The target is the SCP2 domain of the ubiquinone biosynthesis accessory factor UbiJ from Salmonella typhimurium.

Target sequence: LNTFLYRSPALKSARTRLQGKVLCVKLKGFSMPLVLVFSERQVDVLGAWEGEADCTVITQASVLPKLRDRQQLATLIRSGELEVQGDIQVVQNFVALA

Starting minibinder sequence: SIRERMERLVEHFMVEAILAILQFSAAYLENRDLEAMRKAIEDLESTIDQIDQRVPILARYTPVSEKEFRNFLSELRAFVESFKRLYERVRQ

All structures here are computer models, and all effects on binding are predicted from them rather than measured.

Q: Does the binder mutation E11A improve predicted binding, or is it a liability?

A: Neither; it's neutral. On helix 1, E11 lies against target V45, L46 and G47 and hydrogen-bonds to the G47 backbone. Alanine keeps only the first two contacts, so that bond appears dispensable. The starting design remains the baseline, the best design so far, on which each trial builds.

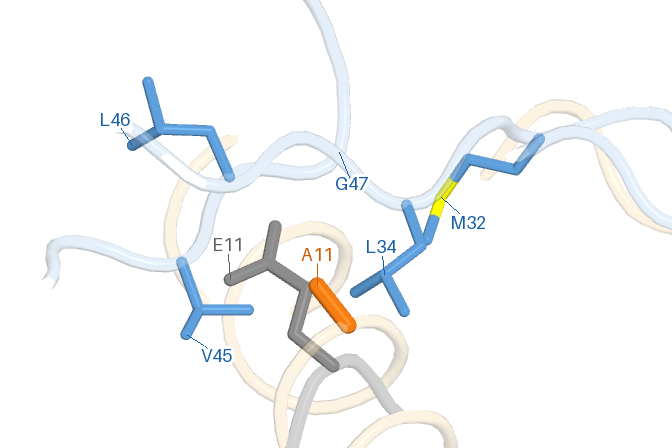
E11A, with the old side chain in gray, the new one in orange, and target residues including V45, L46 and G47 in blue. Only one of the repeated predictions is pictured each time, with dashes for its possible hydrogen bonds; the text counts only contacts that most of the models share.

Q: Are L22G and F69L together expected to increase affinity for the target?

A: No; no change is expected. Glycine at 22 on helix 1 gives up target R68 and only grazes A98, while leucine at 69 on helix 3 still meets target F30. Binder E30 loses its salt bridge to target R68, but new contacts, such as binder I18 with target F94, may compensate. Neither mutation is kept.

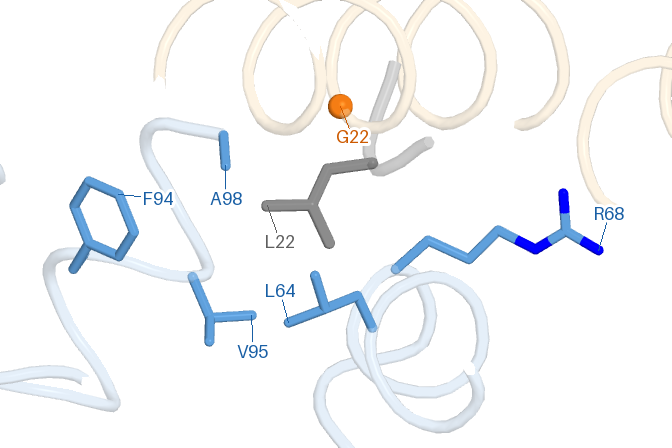
L22G beside target R68, F94 and A98.

Q: After E7I and V15L, how well does this binder bind?

A: Far better than before, the prediction says, and both helix 1 mutations enter the baseline. I7 only brushes target M32, where glutamate made fuller contact. L15 keeps target L1 and L34 but leaves V45, while binder M14 gains target L27 and P33. Leucine suits a helix better than valine and may seat this hydrophobic face better, though this trial cannot divide the credit.

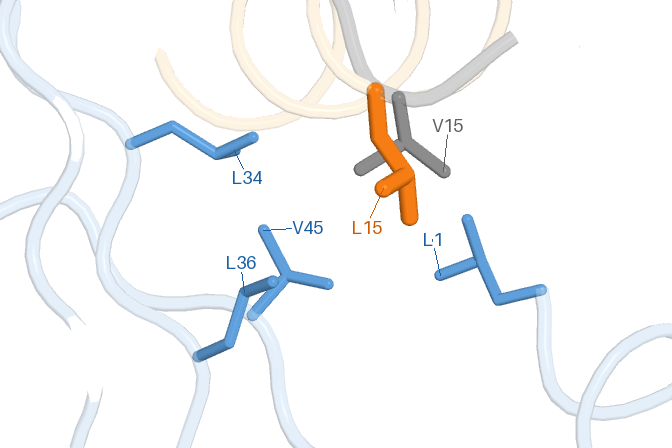
V15L among target L1, L34, L36 and V45.

Q: F79I: good idea or bad idea for binding?

A: Good idea; predicted affinity rises, and I79 is kept. This helix 3 position retains target A61 and S62 and lets go of P65. Binder L29, F72 and E75 gain target D69, L27 and A61, respectively, so the smaller side chain may let the helices settle closer.

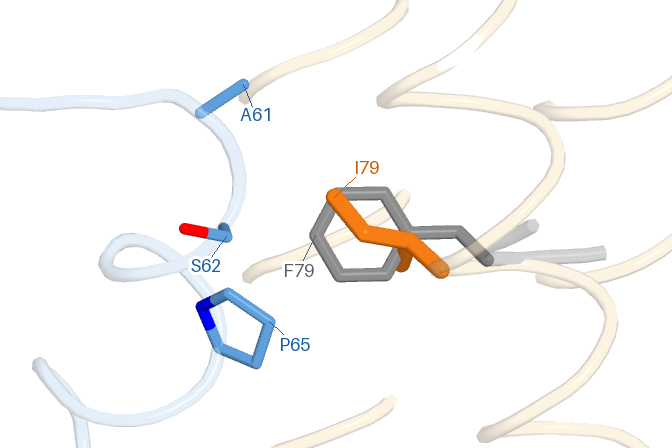
F79I beside target A61, S62 and P65.

Q: How does the F83N variant compare with the baseline in predicted affinity?

A: It matches closely and is not kept. In the baseline, F83 on helix 3 rests on target P65, whereas the smaller, polar asparagine makes no lasting contact. The ring apparently contributes little.

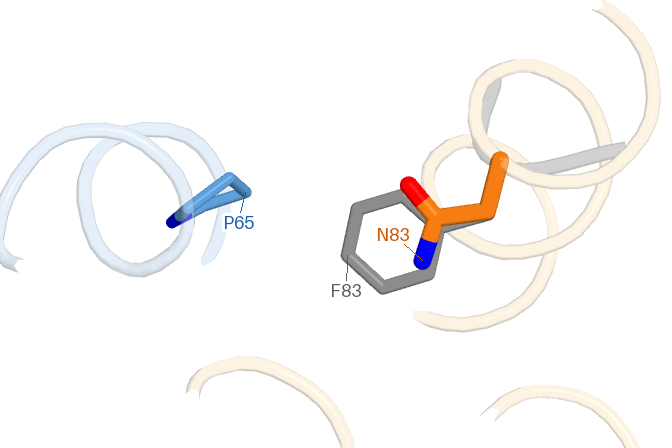
F83N with target P65.

Q: Does F83W improve predicted binding, or is it a liability?

A: Neither, so F83 stays. The larger tryptophan also fails to hold target P65, which again suggests that this contact is optional.

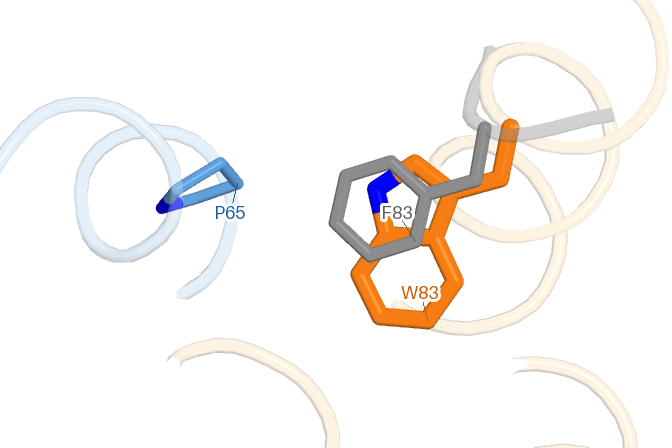
F83W with target P65.

Q: Are L19M and E75A expected to increase affinity?

A: No; affinity is expected to hold level, and the baseline stands. On helix 1, methionine at 19 keeps target F94 and trades F4 for A98, remaining a hydrophobic residue among hydrophobic partners. On helix 3, alanine at 75 hardly reaches target A61, which glutamate contacted.

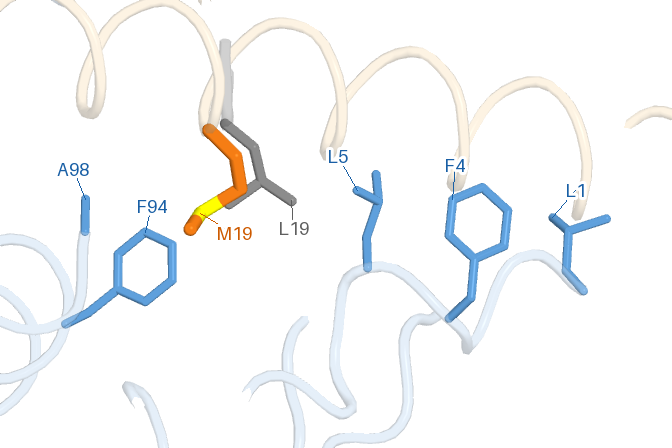
L19M near target F4, F94 and A98.

Q: After L15V, how well does this binder bind?

A: Less well than before, by prediction, so L15 stays. Valine keeps target L1 and L34 and even regains V45, but binder E11 loses its packing against target G47, and binder M14 loses target P33. This reversal isolates position 15 and supports a share for leucine in the earlier gain, perhaps through how it positions its neighbours.

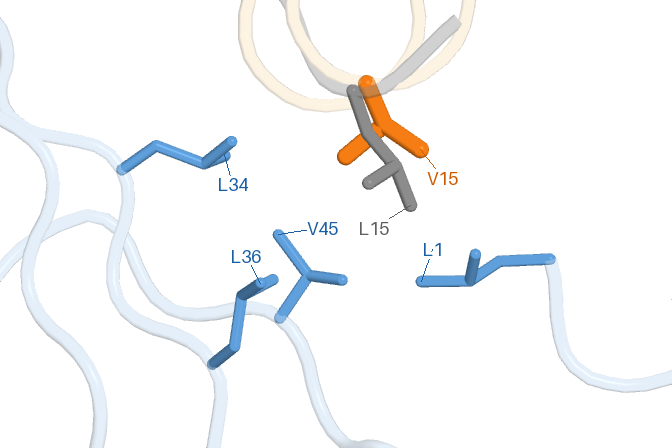
L15V among target L1, L34, L36 and V45.

Q: E11F: good idea or bad idea for binding?

A: Neither, really. Predicted binding holds steady, and the mutation is set aside. The ring covers target M32 and L34 as well as V45, L46 and G47, but cannot make glutamate's hydrogen bond. Covering more hydrophobic surface brings no net benefit here.

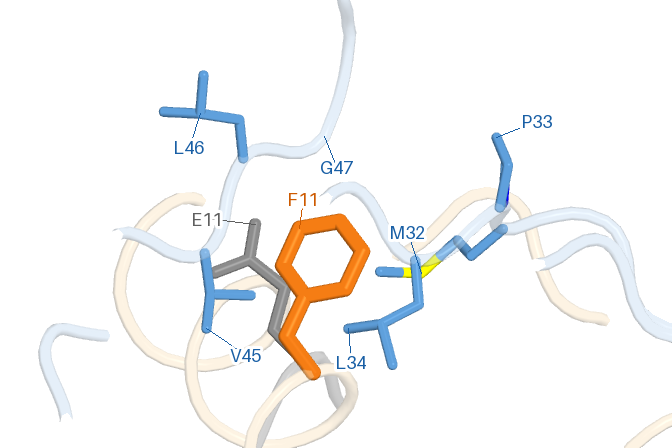
E11F near target M32, L34, V45, L46 and G47.

Q: How does the L19F variant compare with the baseline in predicted affinity?

A: It is a close match, and L19 stays. Phenylalanine keeps target F94, leaves F4 and reaches L1, L5 and A98, while binder E11 and M14 lose some packing. Position 19 seems to accept several large hydrophobic shapes.

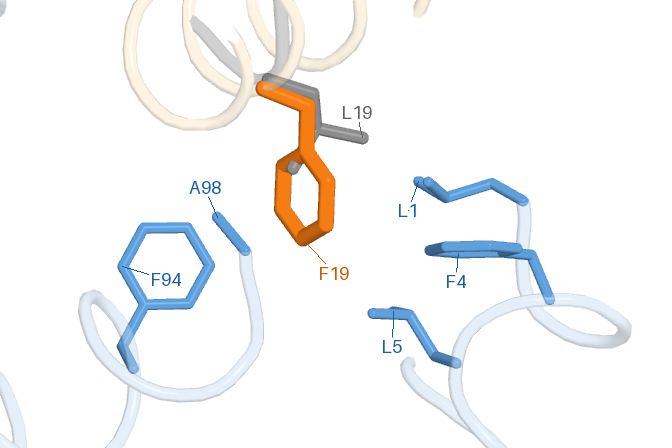
L19F among target L1, F4, L5, F94 and A98.

Q: Does L15I with V64L improve predicted binding, or is the pair a liability?

A: It's a large liability, and both are dropped. I15 adds target L36 to L1 and L34, and loop residue 64 keeps target F30, S31 and M32. Elsewhere, binder E11, M14 and A26 lose packing against target G47, P33 and R68, respectively. Isoleucine, like valine, branches next to the backbone and may fit poorly at 15, but either mutation could be responsible.

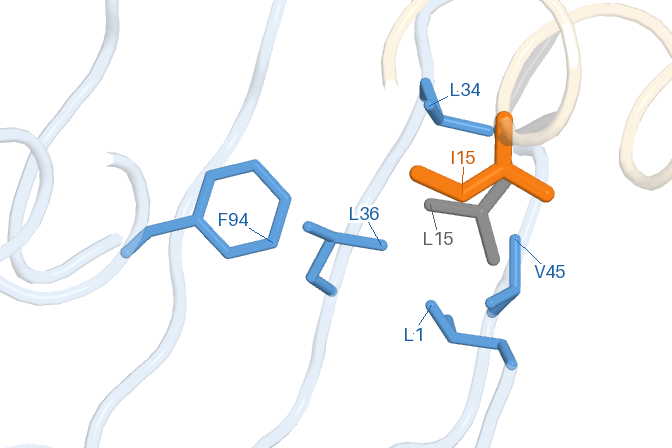
L15I among target L1, L34 and L36.

Q: Is V64L alone expected to increase affinity?

A: No; no change is expected, and V64 stays. Leucine meets target F30, S31 and M32 just as valine does. The preceding loss therefore points to L15I, alone or in combination with V64L.

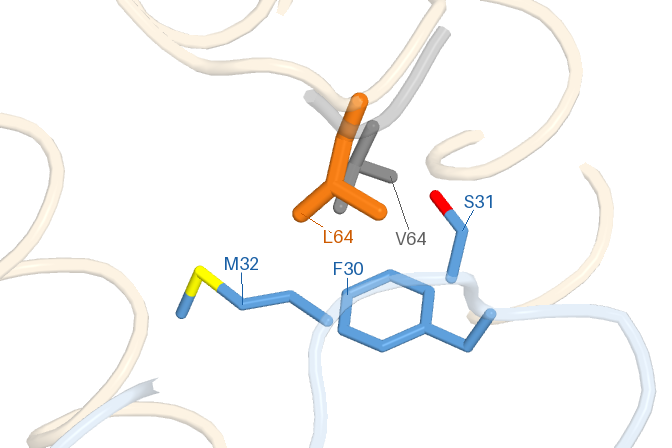
V64L beside target F30, S31 and M32.

Q: After E68H, how well does this binder bind?

A: It is predicted to bind less well, so E68 stays. On helix 3, glutamate touches target G29 and hydrogen-bonds to S31, whereas histidine bonds to the G29 backbone. Binder M14 also loses target P33 and L34. Although the binder's backbone makes new bonds to target S31, the flexible carboxylate seems to suit this loop better.

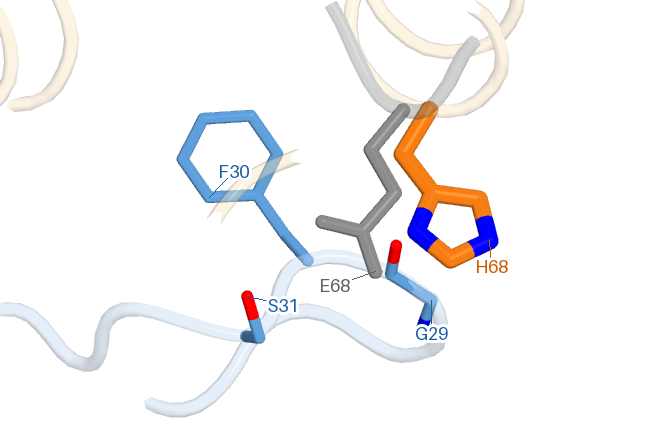
E68H beside target G29, F30 and S31.

Q: Q23W with T62L: good idea or bad idea for binding?

A: Bad idea; predicted binding drops sharply, and neither is kept. On helix 1, Q23 skims target F4 and A98, while tryptophan leans on target R7. In the binder's loop, T62 grazes target M32, while leucine finds no stable partner. Binder M14, L29 and P63 lose contacts as others gain them, which neither explains the size of the drop nor singles out one mutation.

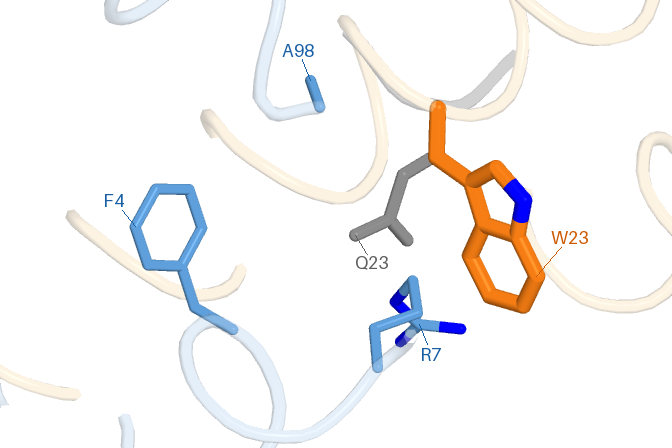
Q23W near target F4, R7 and A98.

Q: How does E11A, made on the present baseline, compare with it in predicted affinity?

A: It outperforms the baseline and replaces it. Alanine keeps only target L46, giving up V45 and the bond to G47. Meanwhile binder I7 reaches target G47, and binder L15 gains target V45 and F94. The same mutation was neutral in the starting design, so the small side chain may help only when neighbours such as I7 and L15 can use the room.

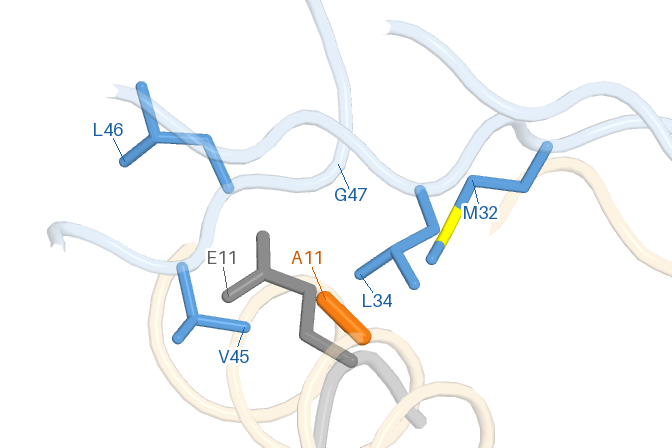
E11A near target V45, L46 and G47.

Q: Does V10N improve predicted binding, or is it a liability?

A: Neither; it's neutral, and V10 stays. Valine on helix 1 touches target F30 and M32, and the polar asparagine keeps only M32. New contacts, including binder M14 with target M32, may offset the loss.

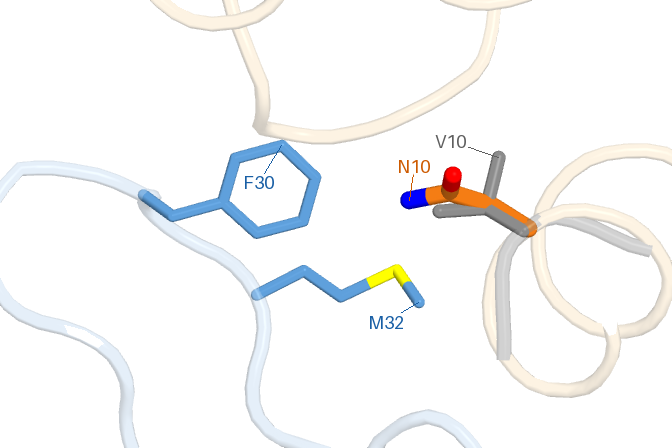
V10N beside target F30 and M32.

Q: Is Q23L expected to increase affinity?

A: No; about the same affinity is expected, and Q23 stays. Glutamine's faint contacts with target F4 and A98 disappear, and leucine forms no steady ones, so its hydrophobic surface seems to go unused.

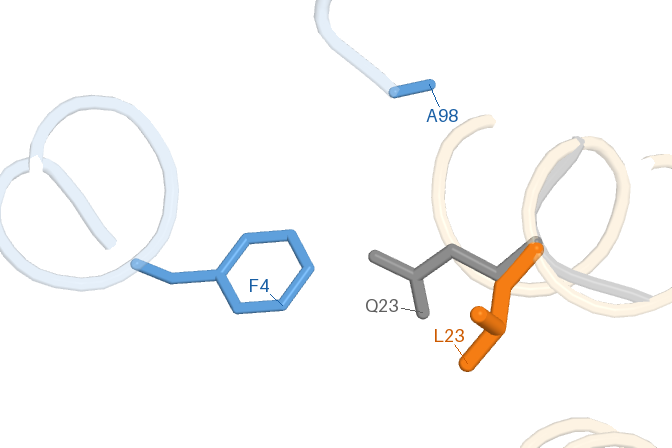
Q23L with target F4 and A98.

The best design overall carries E7I, E11A, V15L and F79I. It is predicted to bind far better than the start, and its interface is modelled with confidence.

Final sequence: SIRERMIRLVAHFMLEAILAILQFSAAYLENRDLEAMRKAIEDLESTIDQIDQRVPILARYTPVSEKEFRNFLSELRAIVESFKRLYERVRQ

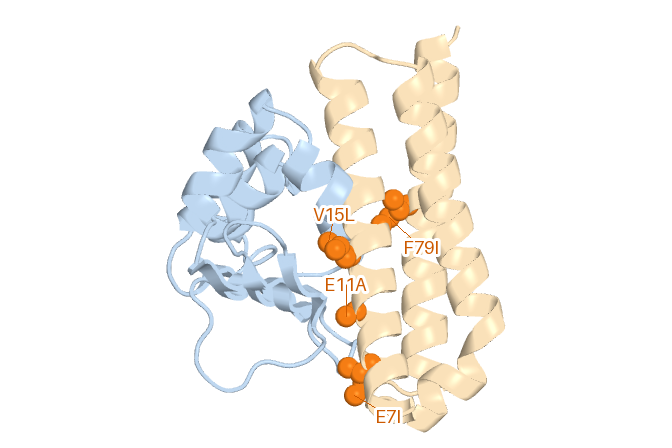
The final complex, with the target in pale blue, the binder in pale orange and the side chains that differ from the start as orange spheres.

The predictions favor a binder that lays a hydrophobic face of helix 1 across this target. The clearest preference is for leucine at binder position 15, among target L1, L34, L36, V45 and F94. Beside it, binder M14 spans target L27, F30, P33 and L34, though no trial varies it. With I7, L15 and I79 in place, a small alanine is favored at 11. Isoleucine at 7 belongs to the best combination, but its separate contribution is unknown.

On helix 3, the predictions favor glutamate over histidine at 68, where it hydrogen-bonds to target S31, and isoleucine over phenylalanine at 79, next to target A61. Binder positions 10, 19, 64 and 83 tolerate the replacements tried, and extra bulk at 11, 19 or 83 brings no predicted gain. The changes to avoid are valine and probably isoleucine at 15, histidine at 68, and Q23W combined with T62L.